Engineer: The site on this BRCT domain-containing protein from ticks (Ixodidae) combines an exposed strand edge, greasy helical surfaces and scattered charges. How can a minibinder satisfy all three?

Target sequence: MFTGLADTTGEESLGGLMAASPSTCTHLVTDKFRRTVKALSCIAKGIPILSMAWLDSCRASGSFIDHTPFLLKDKAAEKTMKFNLEATLGRAASEGGILNGWSLHATPNVLPPPQDMKEIVSCAGGKYLAKMPTRYADKTVIVSCEEDRRTLAQAKKSRIPVVTAEFVLSGLLRYQLDVEKHTLT

Starting binder: MTAAEAVPLVAQGRIPVSLDLSDDDEEPDLDPETLRKIREAFRKNGSAVDLLYDIVKILKEFSQ

Modelled complex:
Amino acid sequence: MFTGLADTTGEESLGGLMAASPSTCTHLVTDKFRRTVKALSCIAKGIPILSMAWLDSCRASGSFIDHTPFLLKDKAAEKTMKFNLEATLGRAASEGGILNGWSLHATPNVLPPPQDMKEIVSCAGGKYLAKMPTRYADKTVIVSCEEDRRTLAQAKKSRIPVVTAEFVLSGLLRYQLDVEKHTLT
Amino acid sequence: MTAAEAVPLVAQGRIPVSLDLSDDDEEPDLDPETLRKIREAFRKNGSAVDLLYDIVKILKEFSQ
Repeated sequence: MFTGLADTTGEESLGGLMAASPSTCTHLVTDKFRRTVKALSCIAKGIPILSMAWLDSCRASGSFIDHTPFLLKDKAAEKTMKFNLEATLGRAASEGGILNGWSLHATPNVLPPPQDMKEIVSCAGGKYLAKMPTRYADKTVIVSCEEDRRTLAQAKKSRIPVVTAEFVLSGLLRYQLDVEKHTLT
Repeated sequence: MTAAEAVPLVAQGRIPVSLDLSDDDEEPDLDPETLRKIREAFRKNGSAVDLLYDIVKILKEFSQ
């Protein structure tokens, strides 16, 4: 009997260690802050973002240790993008998702693309709308861009707020939603 | 993830850790030499900590 054969290709085990989505991971490890879909989705769920030093210390200790002292410290990124990672992660972990109660649709040429925007929105507790809404509703917005302006005529007639992607992206980083600031004009 | 879902992974020396080592959101295809190094790391390491450390170093070198 060779039950030990279930024990591995490197690729199968790598998939488990490399966790493809925030729904399956408890820690994100990085060398610097990057505004990637992965990082934003982790922020949205309050998943800790840690420096490589955590791995160094785990190895020195021989076990996985308390990650709290190893929160990524990237002051340049925080200054450039105007956010506080520690504060935002703390609020995301305690408050159940900044987009809870919100419904969002992203038009085709938005960056990050609609599929990625859907993941970020869902991780933040929001409802992603597969079709563009045609009627006003509270906390319902369209994420769009200049390239997609010609698709927005009905939304404008219905007075549905239209925002840039920064409503979501900067809103996550700063833990602050501001429709007026990010209105697409 | 609950404690009940995590315990089998820890018992097998696996922790659900994600890595963000690239500006690109797409995961690149690993070349055969990198895959060989990863397979060797799995063969050599008996602990999840040592394995994770080795995997991260291999992937960081791949990503430059």

Analyst: All structures and binding outcomes here are computed, not measured. The binder lays a strand along target T26 to V29, follows it with an acidic loop, and brings two helices against the nonpolar surface. Substitutions are always in the binder, and each step is compared with the reference, the best design so far.

Engineer: The first step is D50L/L59F, in the second helix. D50 forms a salt bridge with target R59, and L59 rests on target M18.

Analyst: The predicted loss is large, with no reliable pose. Leucine cannot keep the salt bridge and phenylalanine may crowd the methionine, so either could be responsible.

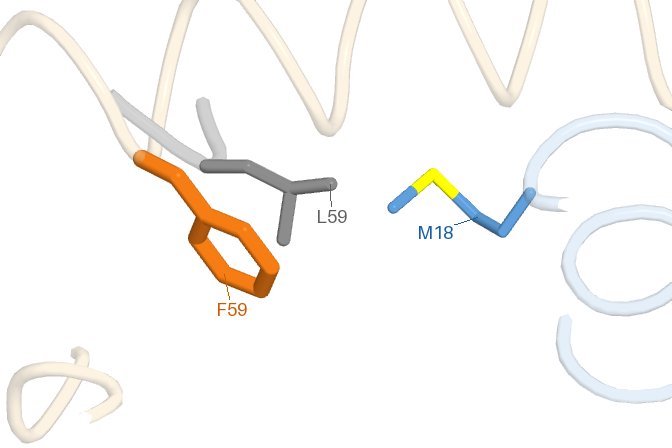
L59F near target M18, overlaid on the earlier pose, with old side chains gray, new ones orange and target residues blue. Throughout, dashed lines are the polar contacts of just the one model drawn; the description keeps to bonds found in a majority of the models.

Engineer: What about V49A/Y53H? V49 sits among target C58, R59, S63 and F64, while Y53 covers target L55, D56 and R59.

Analyst: Again a large predicted loss, and the placement is uncertain. Both replacements are smaller, which probably leaves this patch poorly covered.

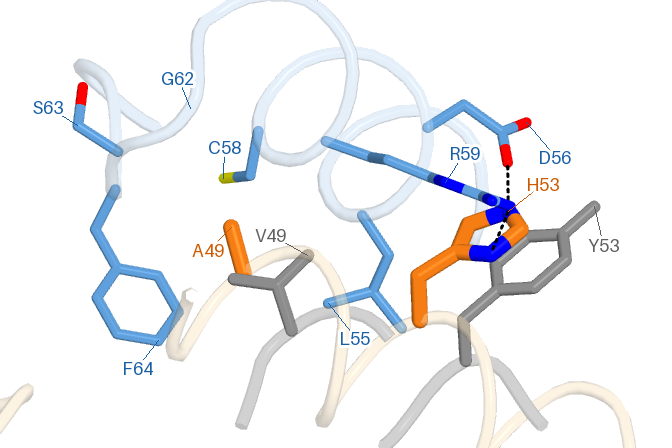
V49A/Y53H with target L55, D56, C58, R59 and F64.

Engineer: L21V/V49I changes that same valine, plus a loop leucine that grazes target D31, R34 and M52.

Analyst: It gives a predicted loss, without a dependable pose. Isoleucine may overfill its space, or valine may be too short at 21.

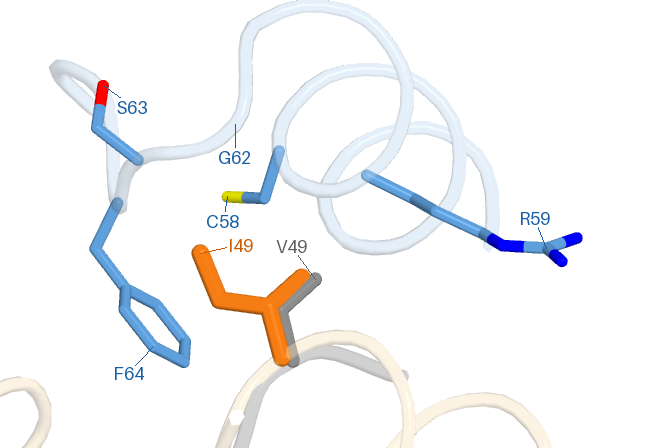
V49I beside target C58, R59, S63 and F64.

Engineer: And V17I/Y53I? V17, in the strand, touches target V29 and W54, and Y53 lies over target L55, D56 and R59.

Analyst: A loss is predicted, and the complex is unresolved. Position 17 may lack room, or isoleucine may be a poor stand-in for the broad tyrosine ring.

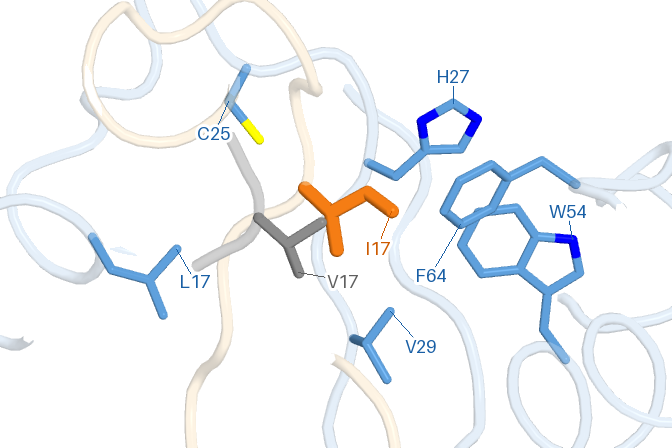
V17I near target V29, W54 and F64.

Engineer: Next is L19Y/I55K. L19 meets target M18 and V29, with a backbone hydrogen bond to target K38. I55, in the second helix, only brushes target L14 and M18.

Analyst: The predicted loss is large, and no trustworthy pose emerges. A bulky ring and a charge both enter greasy surroundings, plausibly upsetting the fold or the interface.

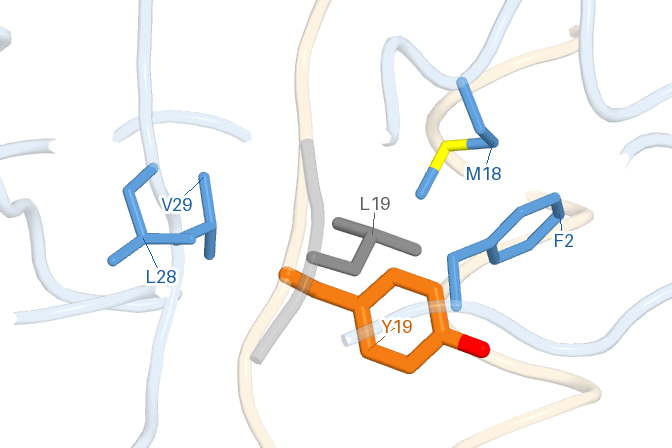
L19Y with target F2, M18, L28 and V29.

Engineer: How does R39S/V56L fare? R39, in the first helix, hardly reaches target E11. V56, in the second, leans on target M52 and L55.

Analyst: It comes out as a predicted loss, with no clear binding arrangement. Leucine might hold the helices apart, though the arginine's removal could also matter.

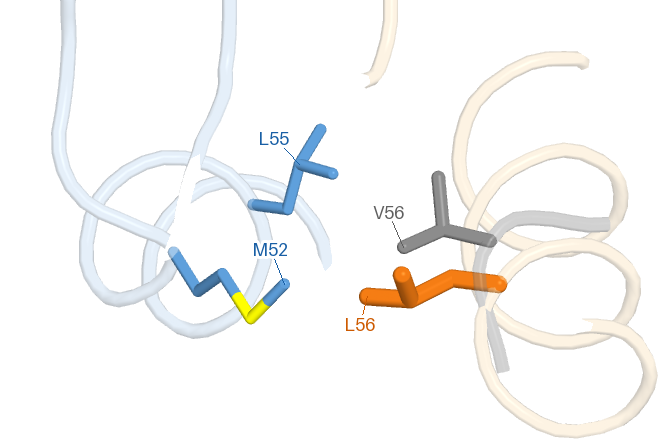
V56L against target M52 and L55.

Engineer: Consider D20P/I38R. D20, just past the strand, touches target L28 and hydrogen-bonds with target V29, T30, R34 and T36. I38, in the first helix, contacts target L14.

Analyst: That brings a large predicted loss and no credible pose. Proline lacks the backbone NH that strand pairing uses, and arginine puts charge beside a leucine. Either could be costly.

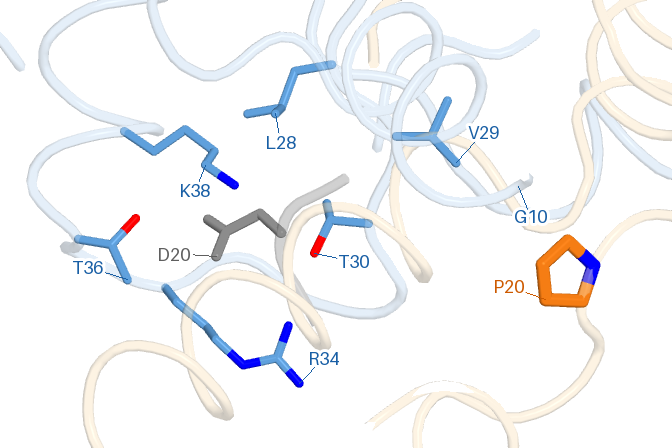
D20P overlaid on the earlier pose, near target V29, T30, R34 and T36.

Engineer: L19F/L51Y alters the leucine against target M18 and V29, and a second-helix leucine against target L17.

Analyst: The result is a predicted loss, with the pose in doubt. Both sites may be too tight for rings.

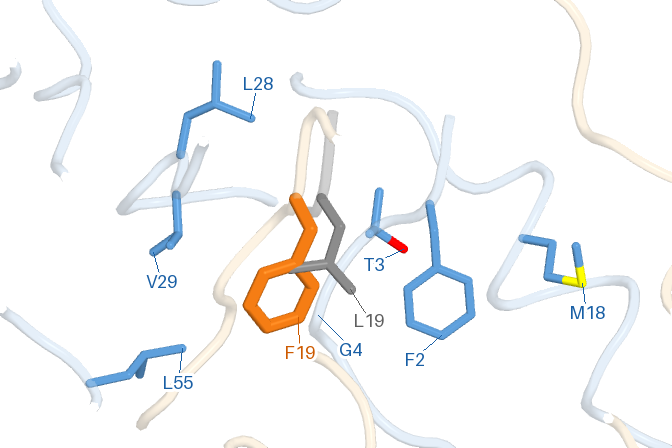
L19F among target F2, M18, L28 and V29.

Engineer: What of A4D/L21F? A4 has no stable target contact, and L21 just skims target D31, R34 and M52.

Analyst: This is a predicted gain, and it becomes the reference. F21 settles against target T30, D31 and M52 and makes a backbone hydrogen bond to target R34, while D4 stays uninvolved. The pose shifts: binder L19 leaves target M18, and binder K60 trades its salt bridge with target D31 for simple contact. The ring probably fills space that leucine left open, but its effect is not isolated.

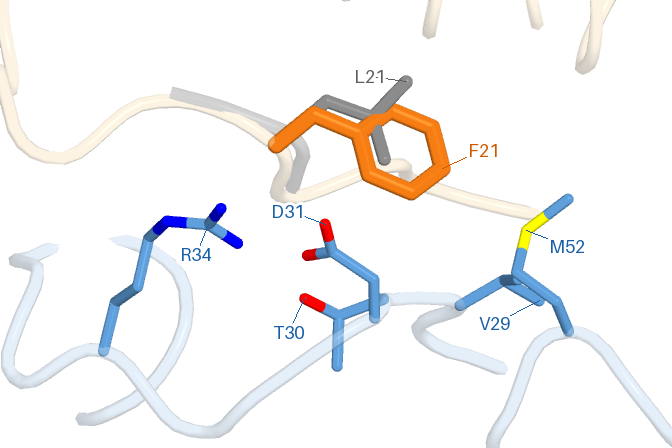
L21F with target T30, D31, R34 and M52.

Engineer: F21Y/V49Y changes that ring and the valine nestled against target C58, R59, S63 and F64.

Analyst: A large predicted loss follows, with no reliable placement. Tyrosine may be far too big at 49, and its hydroxyl may be unwelcome at 21.

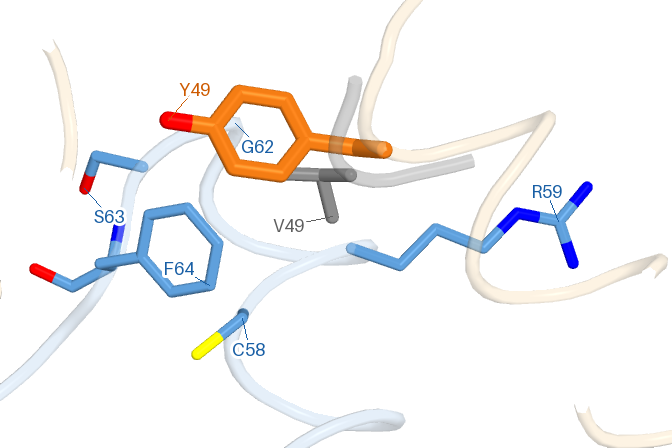
V49Y beside target C58, R59, S63 and F64.

Engineer: And A48K/Y53D? A48, in the second helix, touches target F64. Y53 keeps its earlier contacts and now hydrogen-bonds to target D56.

Analyst: Here too the predicted loss is large and the pose uncertain. Aspartate would face another acid, and lysine would bring length and charge to an aromatic contact, both likely mismatches.

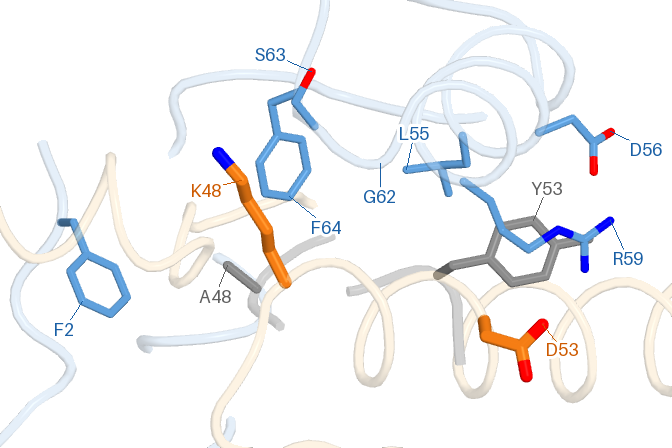
A48K/Y53D with target L55, D56, R59 and F64.

Engineer: Then P16N/D20N, at the two ends of the strand. P16 touches target C25 and T26 and pairs with the backbone of target T26 and H27. D20 has its hydrogen bonds to target V29, T30, R34 and T36.

Analyst: The pair yields a predicted gain and is carried forward. In a shifted pose, N16 keeps the pairing and adds hydrogen bonds to target T24 and T26. N20 preserves the aspartate's hydrogen bonds without its charge. Replacing proline with a hydrogen-bond donor plausibly helps, although the two effects cannot be separated.

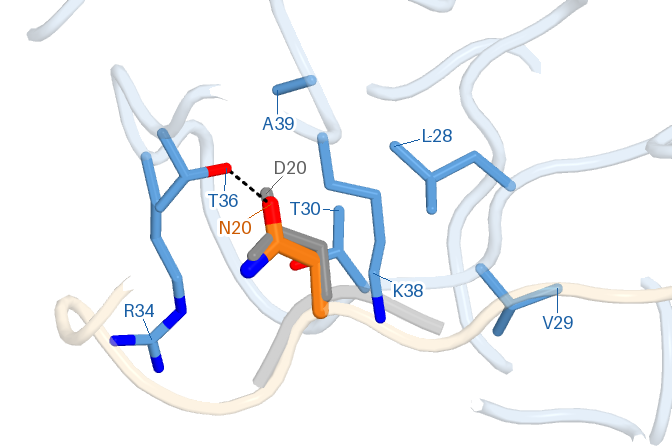
D20N near target V29, T30, R34 and T36.

Engineer: What does L19V do alone? The leucine's remaining steady contact is its backbone hydrogen bond to target K38.

Analyst: It makes a new reference, with a predicted gain. V19 keeps that bond as the pose moves. Binder V17 acquires backbone pairing with target L17 and A19, while binder N16 loses touch with target C25. A small, strand-favoring residue may let the chains sit closer, consistent with the losses when rings occupy 19.

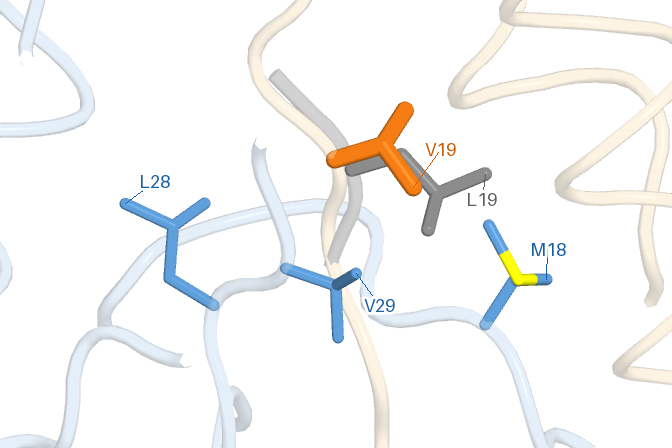
L19V with target M18, L28 and V29.

Engineer: Now S22Y/P32E. S22, in the loop, is marginally in contact with target R34 and T36. P32, in the first helix, has no lasting contact.

Analyst: There is a predicted gain, so both stay. Y22 remains peripheral and E32 makes no steady contact, leaving the result largely unexplained. Elsewhere, binder K60 recovers its salt bridge with target D31 and reaches target M52, while binder F21 slips away from target D31.

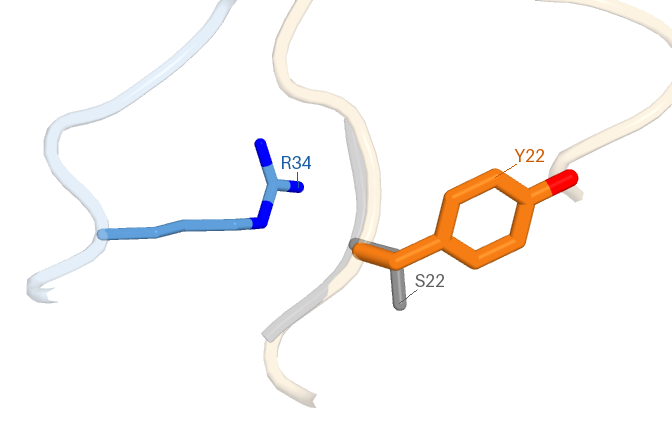
S22Y near target R34.

Engineer: How about D4E/N20L? D4 has no stable contact. N20 lies against target L28 and K38, with backbone bonds to target V29, T30 and R34 and a hydrogen bond to target T36.

Analyst: It produces a predicted loss. E4 stays clear of the target. L20 keeps the backbone bonds and adds contact with target R34 and A39, but drops the bond to target T36. Binder K60 also loses its salt bridge, though other contacts appear, including binder V10 with target L17. The added packing apparently cannot repay the missing polar interactions.

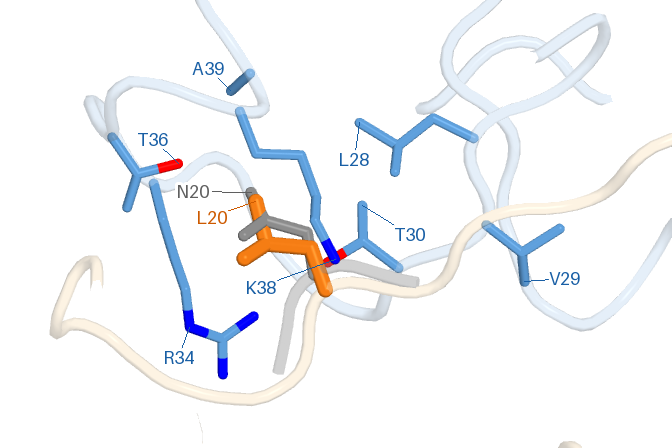
N20L with target L28, R34, T36, K38 and A39.

Engineer: Which design is best overall?

Analyst: The one carrying A4D/P16N/L19V/D20N/L21F/S22Y/P32E, a large predicted gain over the start with a confidently modelled interface.

Final binder: MTADEAVPLVAQGRINVSVNFYDDDEEPDLDEETLRKIREAFRKNGSAVDLLYDIVKILKEFSQ

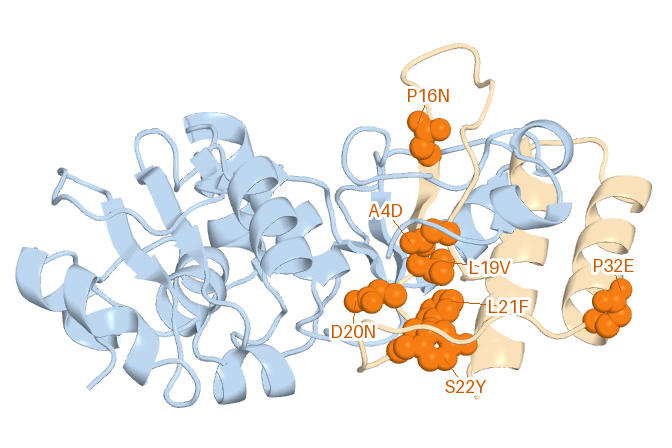
The whole final complex, with the target pale blue, the binder pale orange and the substituted side chains as orange spheres.

Engineer: So what does this target want?

Analyst: The predictions favor backbone pairing through binder positions 16 to 20, with asparagine at both ends, valine at 17 and 19, and phenylalanine at 21 against target T30 and M52. The best model retains salt bridges from binder D23, E27 and K60 to target R34, K38 and D31, respectively. Its second helix offers compact nonpolar A48, V49, L51, L52 and V56, plus Y53 across target L55, D56 and R59.

The predictions disfavor rings at 19, proline or leucine at 20, resizing V49, replacing Y53 and adding charge at greasy contacts. Those warnings all come from paired substitutions, so only L19V has a predicted effect that is clearly its own.